Minibinder substitutions against TNF ligand superfamily member 13

The binder covered a face of tumor necrosis factor ligand superfamily member 13 (APRIL) built from β-strands, with aliphatic and aromatic side chains in the middle and arginines, lysines and histidines around the rim. All structures here were computed, and every effect on binding was judged from a model of the interface, without any measurement.

Target sequence: GSKKHSVLHLVPVNITSKADSDVTEVMWQPVLRRGRGLEAQGDIVRVWDTGIYLLYSQVLFHDVTFTMGQVVSREGQGRRETLFRCIRSMPSDPDRAYNSCYSAGVFHLHQGDIITVKIPRANAKLSLSPHGTFLGFVKL

Starting binder, 90 residues: MTKKEFLDKLDEELEEFANSAVEIEPGNEELKEDALQMLKQMRNAFAKVLEDDEDDDDEDDDEEDIEFLLEFFKFRAKHMKESFGGDPFQ

Here is the predicted structure of the unmutated complex.
């Protein structure tokens, strides 16, 4: 039978900024995938199966900016909507300016939706370690 | 395994993670707390799905899905513990 609980766990390959953009994005690669209902395509994830999903995102920042974070959005049916965002103050110790930003939620996603993770700063410094920065989906 | 056995195993894994004596690099203390929160959220999402699973699924498919979800949960717990030891920036 069909697999009821599709999974996609993504880790970074690289970071990108689009020309003239104040946004940093992450190029994803799958390290664990079950089912065909989710597909990573560079810096986006396409939803092929309508359903309820647990989404989770973490970004580990190494940056001197006071406040860092990411916005996870869906785009579909002619509109764009923020699913959740995460904001962190950076540590007061300038020699070790690391902090992680984790957020998660449960959302109804529709076939054709595009999911993005954007850091609203150009050229943000973040960890490409798969243990510090990741994006994941579990269809419930 | 049964759905009750599955949830018991998730709770055991969660307790083991929470009580872990894994060395934490200075500055990474928030990573463990964030990881624990993620595992708790995942555990609760799985519990809700099993509570609401009244569909006519094949018994073999249910067992295979449940075993996969357990292995996925263990995968996430193991890999998050590994993040406490350092930051392999370029």
């Amino acid at each position: 039978g069909s697999k009821k609980h599709s999974v996609l766990h993504l880790v970074p390959v690289n970071i990108t900024s689009k020309a003239d953009s104040d946004v940093t994005e992450v190029m994803w690669q799958p390290v664990l995938r079950r089912g065909r209902g989710l597909e990573a395509q560079g810096d986006i994830v396409r939803v092929w199966d309508t359903g309820i999903y647990l989404l989770y995102s973490q970004v580990l920042f190494h940056d001197v900016t006071f406040t860092m974070g990411q916005v996870v959005s869906r785009e579909g049916q002619g509109r764009r909507e923020t699913l959740f965002r995460c904001i962190r103050s950076m540590p007061s110790d300038p020699d070790r300016a690391y902090n992680s930003c984790y957020s998660a939620g449960v959302f109804h996603l529709h076939q054709g939706d595009i999911i993005t993770v954007k850091i609203p700063r150009a050229n943000a410094k973040l960890s490409l370690s798969p243990h510090g920065t990741f994006l994941g989906f579990v269809k419930l | 395994m049964t759905k009750k056995e599955f949830l018991d195993k998730l709770d055991e894994e969660l307790e083991e993670f929470a009580n872990s004596a894994v060395e934490i690099e200075p500055g990474n203390e928030e990573l463990k707390e964030d990881a624990l929160q993620m595992l708790k959220q995942m555990r609760n999402a799985f519990a809700k799905v099993l509570e609401d699973d009244e569909d006519d699924d094949d018994e073999d498919d249910d067992e295979e899905d449940i075993e996969f979800l357990l292995e996925f949960f263990k995968f996430r717990a193991k890999h998050m513990k590994e993040s406490f030891g350092g930051d392999p920036f370029q």

Binder helix 2 ran from target R88 past Y102 to L140. Helix 3 lay along target V7, H9, L32 and H131, and the tail reached target Y98. Each mutant was compared with the parent, meaning the best design up to that point.

Mutant 1. F46L/D53F/D87E gave a large predicted loss. In the parent, F46 rested on target V138 and D53 paired with target K4, while D87 had no stable partner. Shrinking the ring or removing the charge may have mattered, but the mutant could not be placed reliably.

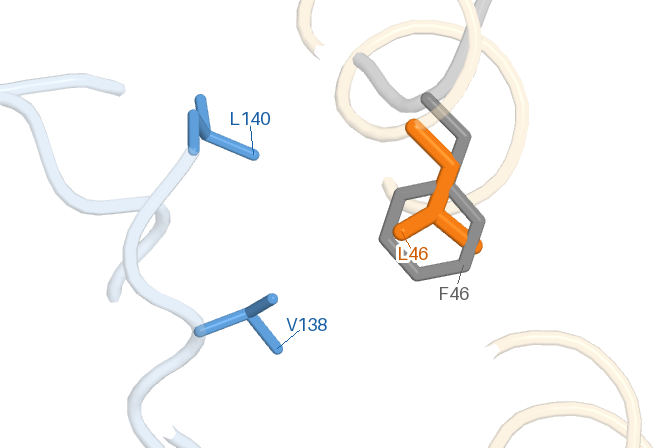
F46L overlaid on the parent's pose near target V138 and L140, with the old side chain gray, the new one orange and target residues blue. Only one of the repeated predictions is pictured each time, with dashes for its possible hydrogen bonds; the description keeps to bonds found in a majority of the models.

Mutant 2. E30Q produced a predicted gain and became the parent. In helix 2, E30 had only grazed target N99, whereas Q30 lay against target R88. Binder F68 also picked up target L32. The neutral amide apparently fitted this rim better than the acid, despite the nearby positive charge.

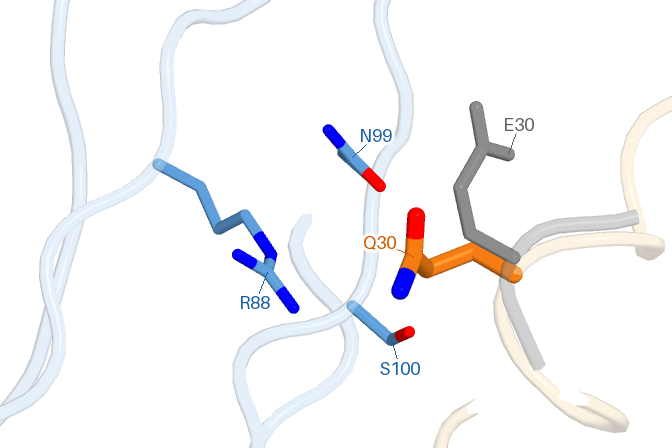
E30Q with target R88, N99 and S100.

Mutant 3. For L31A/D34H/L69V/S83E the predicted loss was large, and no dependable pose emerged. D34 had formed a salt bridge with target R88 and a hydrogen bond with S100, and histidine cannot supply its negative charge. That was one plausible cause, though L69 and S83 had also touched the target, at H5 and H131.

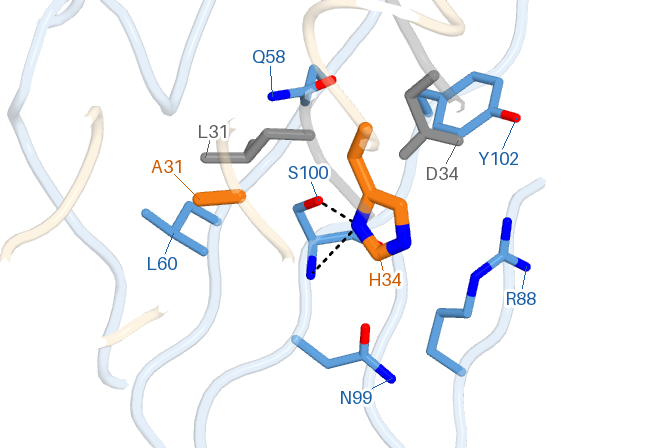
D34H and L31A with target Q58, R88, S100 and Y102.

Mutant 4. Q30V/D34L/H79Q/F89E brought a large predicted loss. V30 and L34 no longer held target R88, and E89 gave up the phenylalanine's contacts around target H62 and Y98. The binder shifted, with Q79 hydrogen bonding to target H9 and the P130 backbone while helix 2 let go of target Y102. Releasing both regions probably outweighed the new bonds.

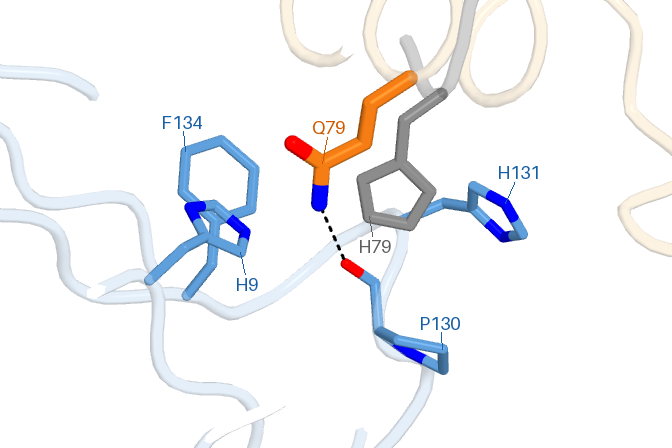
H79Q with target H9, P130 and H131.

Mutant 5. F72L, on its own, caused a large predicted loss. From helix 3, the phenylalanine had spanned target V7, L32 and V138, but leucine reached only V7. Being hydrophobic was evidently not enough, and this patch seemed to need the breadth of a ring.

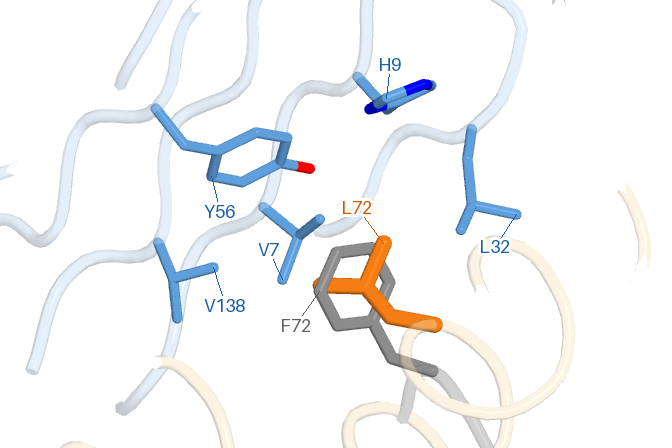
F72L with target V7, L32 and V138.

Mutant 6. D65S/F68M/F75I led to a predicted loss. All three sat in helix 3. S65 touched target H5 but could not replace the salt bridge to R34, and neither M68 nor I75 kept the aromatic contact with target L32. Binder E64 also parted from target K3. Weaker charge pairing and thinner packing could both have contributed.

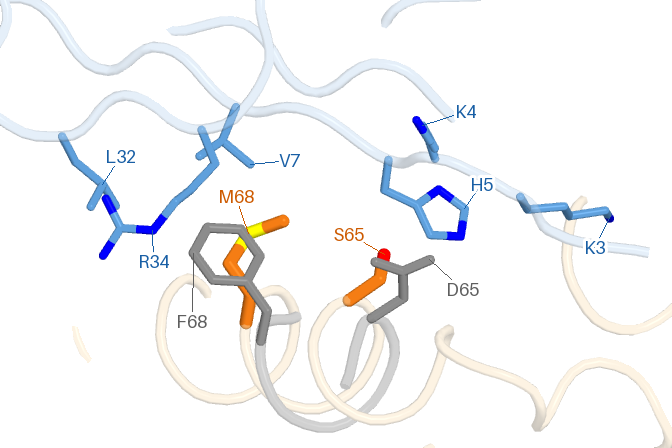
F68M and D65S with target H5, V7, L32 and R34.

Mutant 7. With M38I/F72L/F75E/P88E came a large predicted loss and no trustworthy pose. F72L had already been costly alone. The other substitutions disturbed M38, which had nestled among target Y56, Y102 and F134, and put acids where the parent touched target L32 and L60.

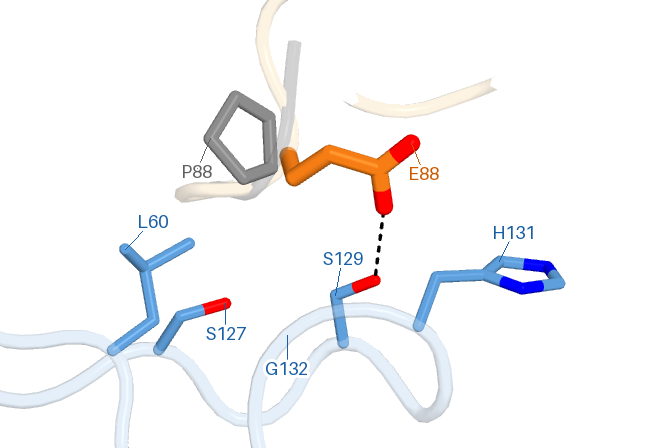
P88E with target L60, S127 and S129.

Mutant 8. F46Q/E64N/F72K scored as a large predicted loss, and its position on the target was uncertain. Polar side chains replaced the rings that had covered target V138 and its neighbors, and E64's charge pairing with target K3 was removed. Burying a lysine on that nonpolar patch would be expected to be costly.

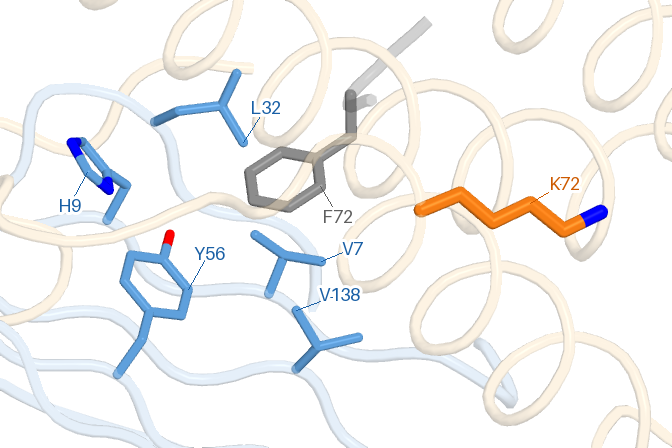
F72K overlaid on the parent's pose near target V7, L32 and V138.

Mutant 9. D34F/M42F/F72Y/F89T showed a large predicted loss. Y72 kept the ring's contacts and added a hydrogen bond to target Y56, and F42 extended to target V138. However, F34 merely leaned on target R88, T89 hardly reached target Y98, and binder Q37 and Q41 left target Y102. These departures seemed the likelier cause.

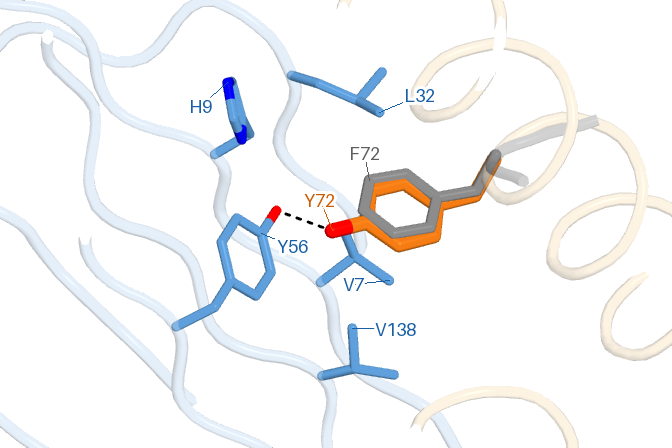
F72Y with target V7, L32, Y56 and V138.

Mutant 10. Q41D/H79M/Q90N yielded a predicted gain, and all three were carried forward. D41 hydrogen bonded to target Y102 as glutamine had, M79 retained the packing and backbone bond at target H131, and N90 only brushed that loop. Aspartate is a good acceptor for a tyrosine hydroxyl, but the largely unchanged contacts did not explain the gain.

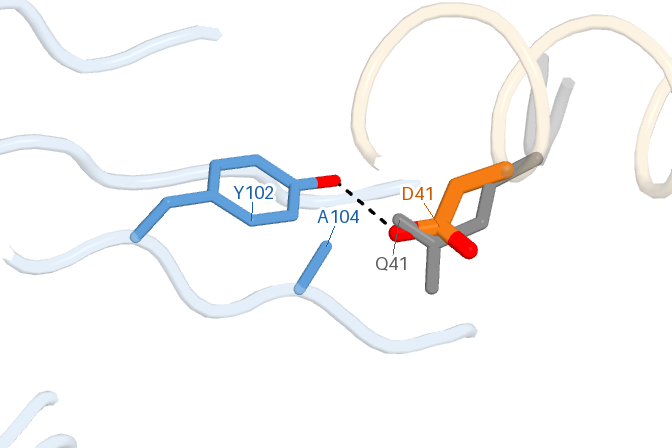
Q41D with target Y102 and A104.

Mutant 11. D34M/M42H/E64W/N90Q resulted in a large predicted loss. M34 scarcely met target S100 and made no salt bridge, while W64 traded its charge pairing with target K3 for packing. H42 gained a hydrogen bond to target Y102, which apparently could not compensate.

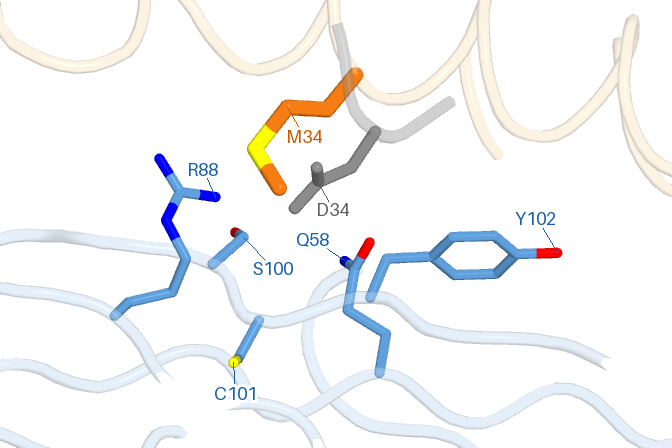
D34M with target R88, S100 and Y102.

Mutant 12. P26E/Q30D/S83T/F89N registered a predicted loss. D30 formed a salt bridge with target R88, T83 bonded to the target H131 backbone, and N89 bonded to target S127. In exchange, the tail lost its ring against target H62 and Y98, suggesting that the added polar bonds were worth less than that packing.

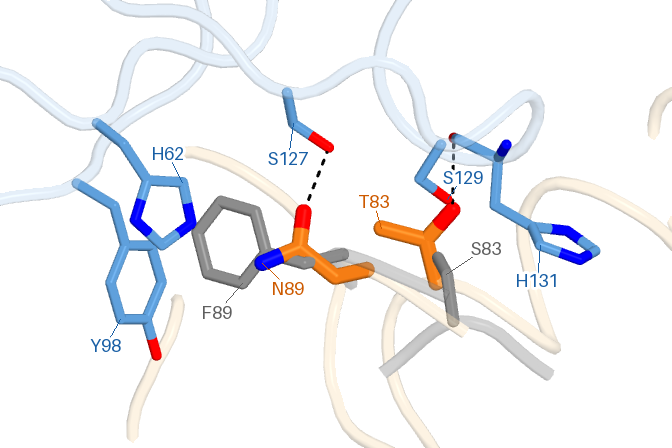
F89N and S83T with target H62, Y98, S127 and H131.

Mutant 13. The single substitution S83A gave a predicted loss. At the end of helix 3, alanine touched target H131 just as serine had. Farther away, binder M42 slipped off target L54 and Y56, and F46 off L140. The local contacts offered no explanation.

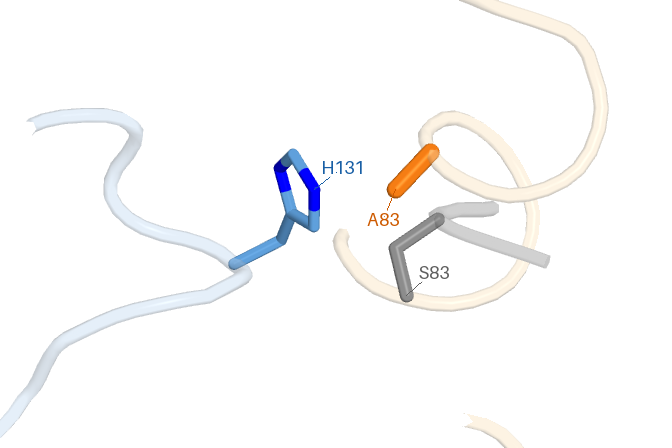
S83A with target H131.

Mutant 14. L31E/F68N/F72Y/E82D left predicted binding about unchanged, so the parent stayed. N68 gave up most of the phenylalanine's packing, and E31 and D82 made little or no contact. In a shifted pose, Y72 lay on target V31 and L32 and hydrogen bonded to H9. Tyrosine could therefore serve at 72, and the ring at 68 was dispensable in this combination.

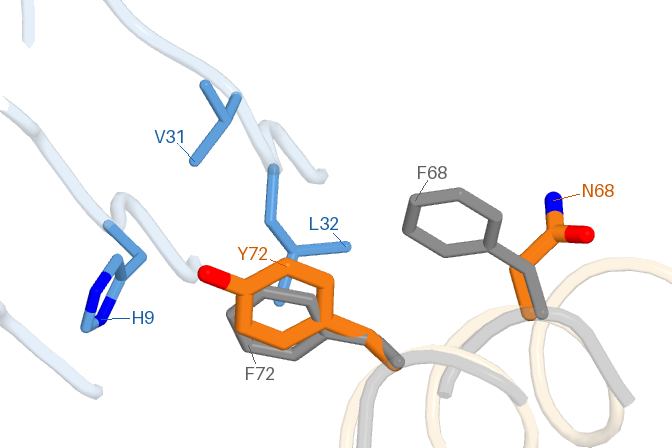
F72Y and F68N with target H9, V31 and L32, the parent overlaid on the new pose.

Mutant 15. D60N made no real difference to predicted binding and was not kept. Neither side chain at this binder loop position held the target, so its charge probably mattered little.

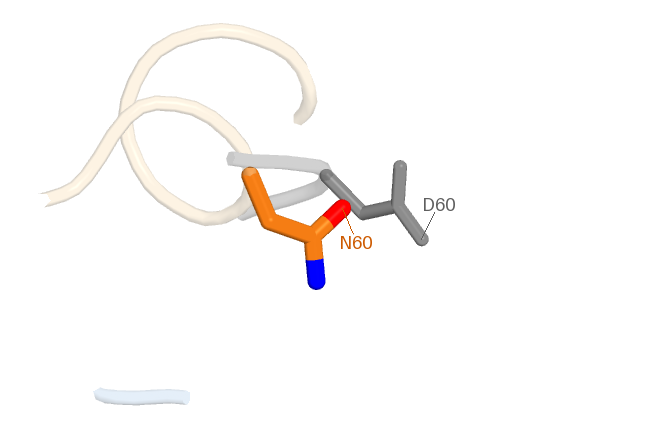
D60N, with no target residue close enough to draw.

Mutant 16. P26E/K81R/S83A/P88L delivered a predicted gain and became the parent. E26 and R81 had no lasting target contact. In the tail, L88 kept target L60, exchanged Y98 for H131, and moved its backbone bond from target S129 to S127. Binder F72 and F75 regained target V138 and L32, respectively. Tighter packing may have helped, and S83A's earlier cost was evidently offset or dependent on context.

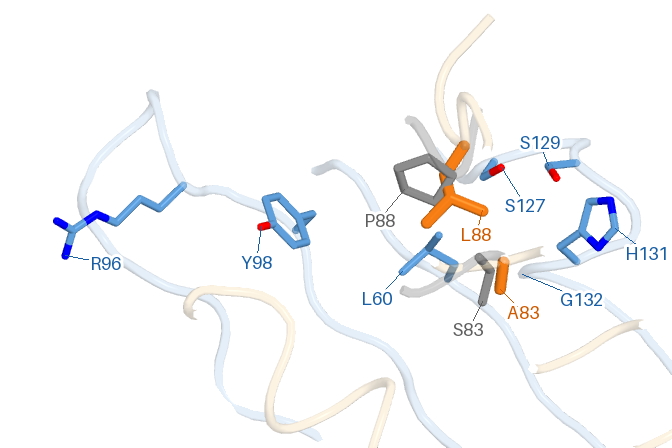
P88L and S83A with target L60, Y98, S127 and H131.

Mutant 17. Q37K/V49S/R76L/L88P was neutral for predicted binding and was set aside. K37 still lay on target Y102, and S49 added hydrogen bonds to target K3 and H5. L76 touched target H9 without arginine's hydrogen bond, and P88 lost target H131. These positions appeared tolerant, although opposing effects could have cancelled.

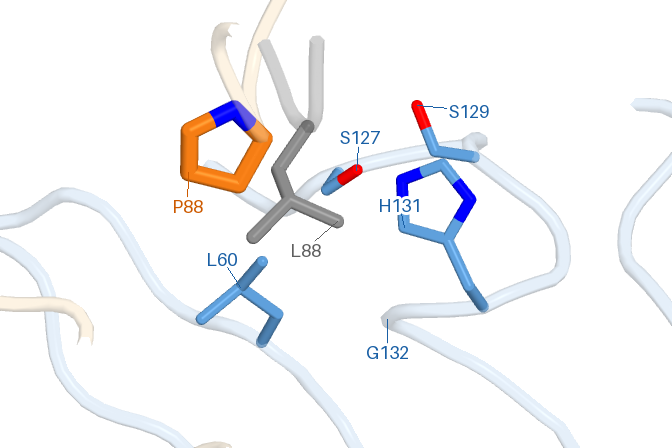
L88P with target L60, S127 and H131.

The best design was mutant 16, a large predicted gain over the start, with a confidently modelled interface. It carried P26E/E30Q/Q41D/H79M/K81R/S83A/P88L/Q90N.

Final binder: MTKKEFLDKLDEELEEFANSAVEIEEGNEQLKEDALQMLKDMRNAFAKVLEDDEDDDDEDDDEEDIEFLLEFFKFRAKMMREAFGGDLFN

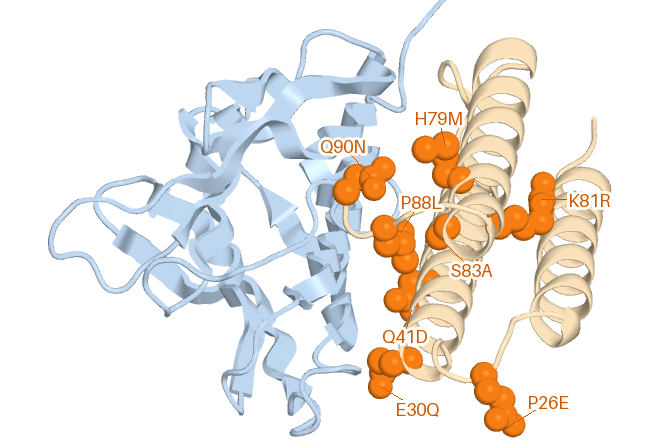
The final complex, with the target pale blue, the binder pale orange and side chains that differ from the start as orange spheres.

For this target, the predictions favor an aromatic ring at binder position 72 over target V7 and L32, preferably the phenylalanine of the best design, though tyrosine was tolerated in one combination. They also favor aspartate at 34 facing target R88 and S100, with glutamine rather than glutamate at 30, and phenylalanine at 89 against target H62 and Y98. Every mutant altering 34 or 89 showed a predicted loss, though each carried other substitutions too.

Around these, the favored design keeps nonpolar M38, M42 and F46 on the target's strands, a hydrogen bond acceptor at 41 for target Y102, an acid at 65 for target R34, and M79 and L88 beside target H131. The predictions argue against shrinking or charging position 72, removing the acid at 34, and giving up the ring at 89 for extra polar bonds.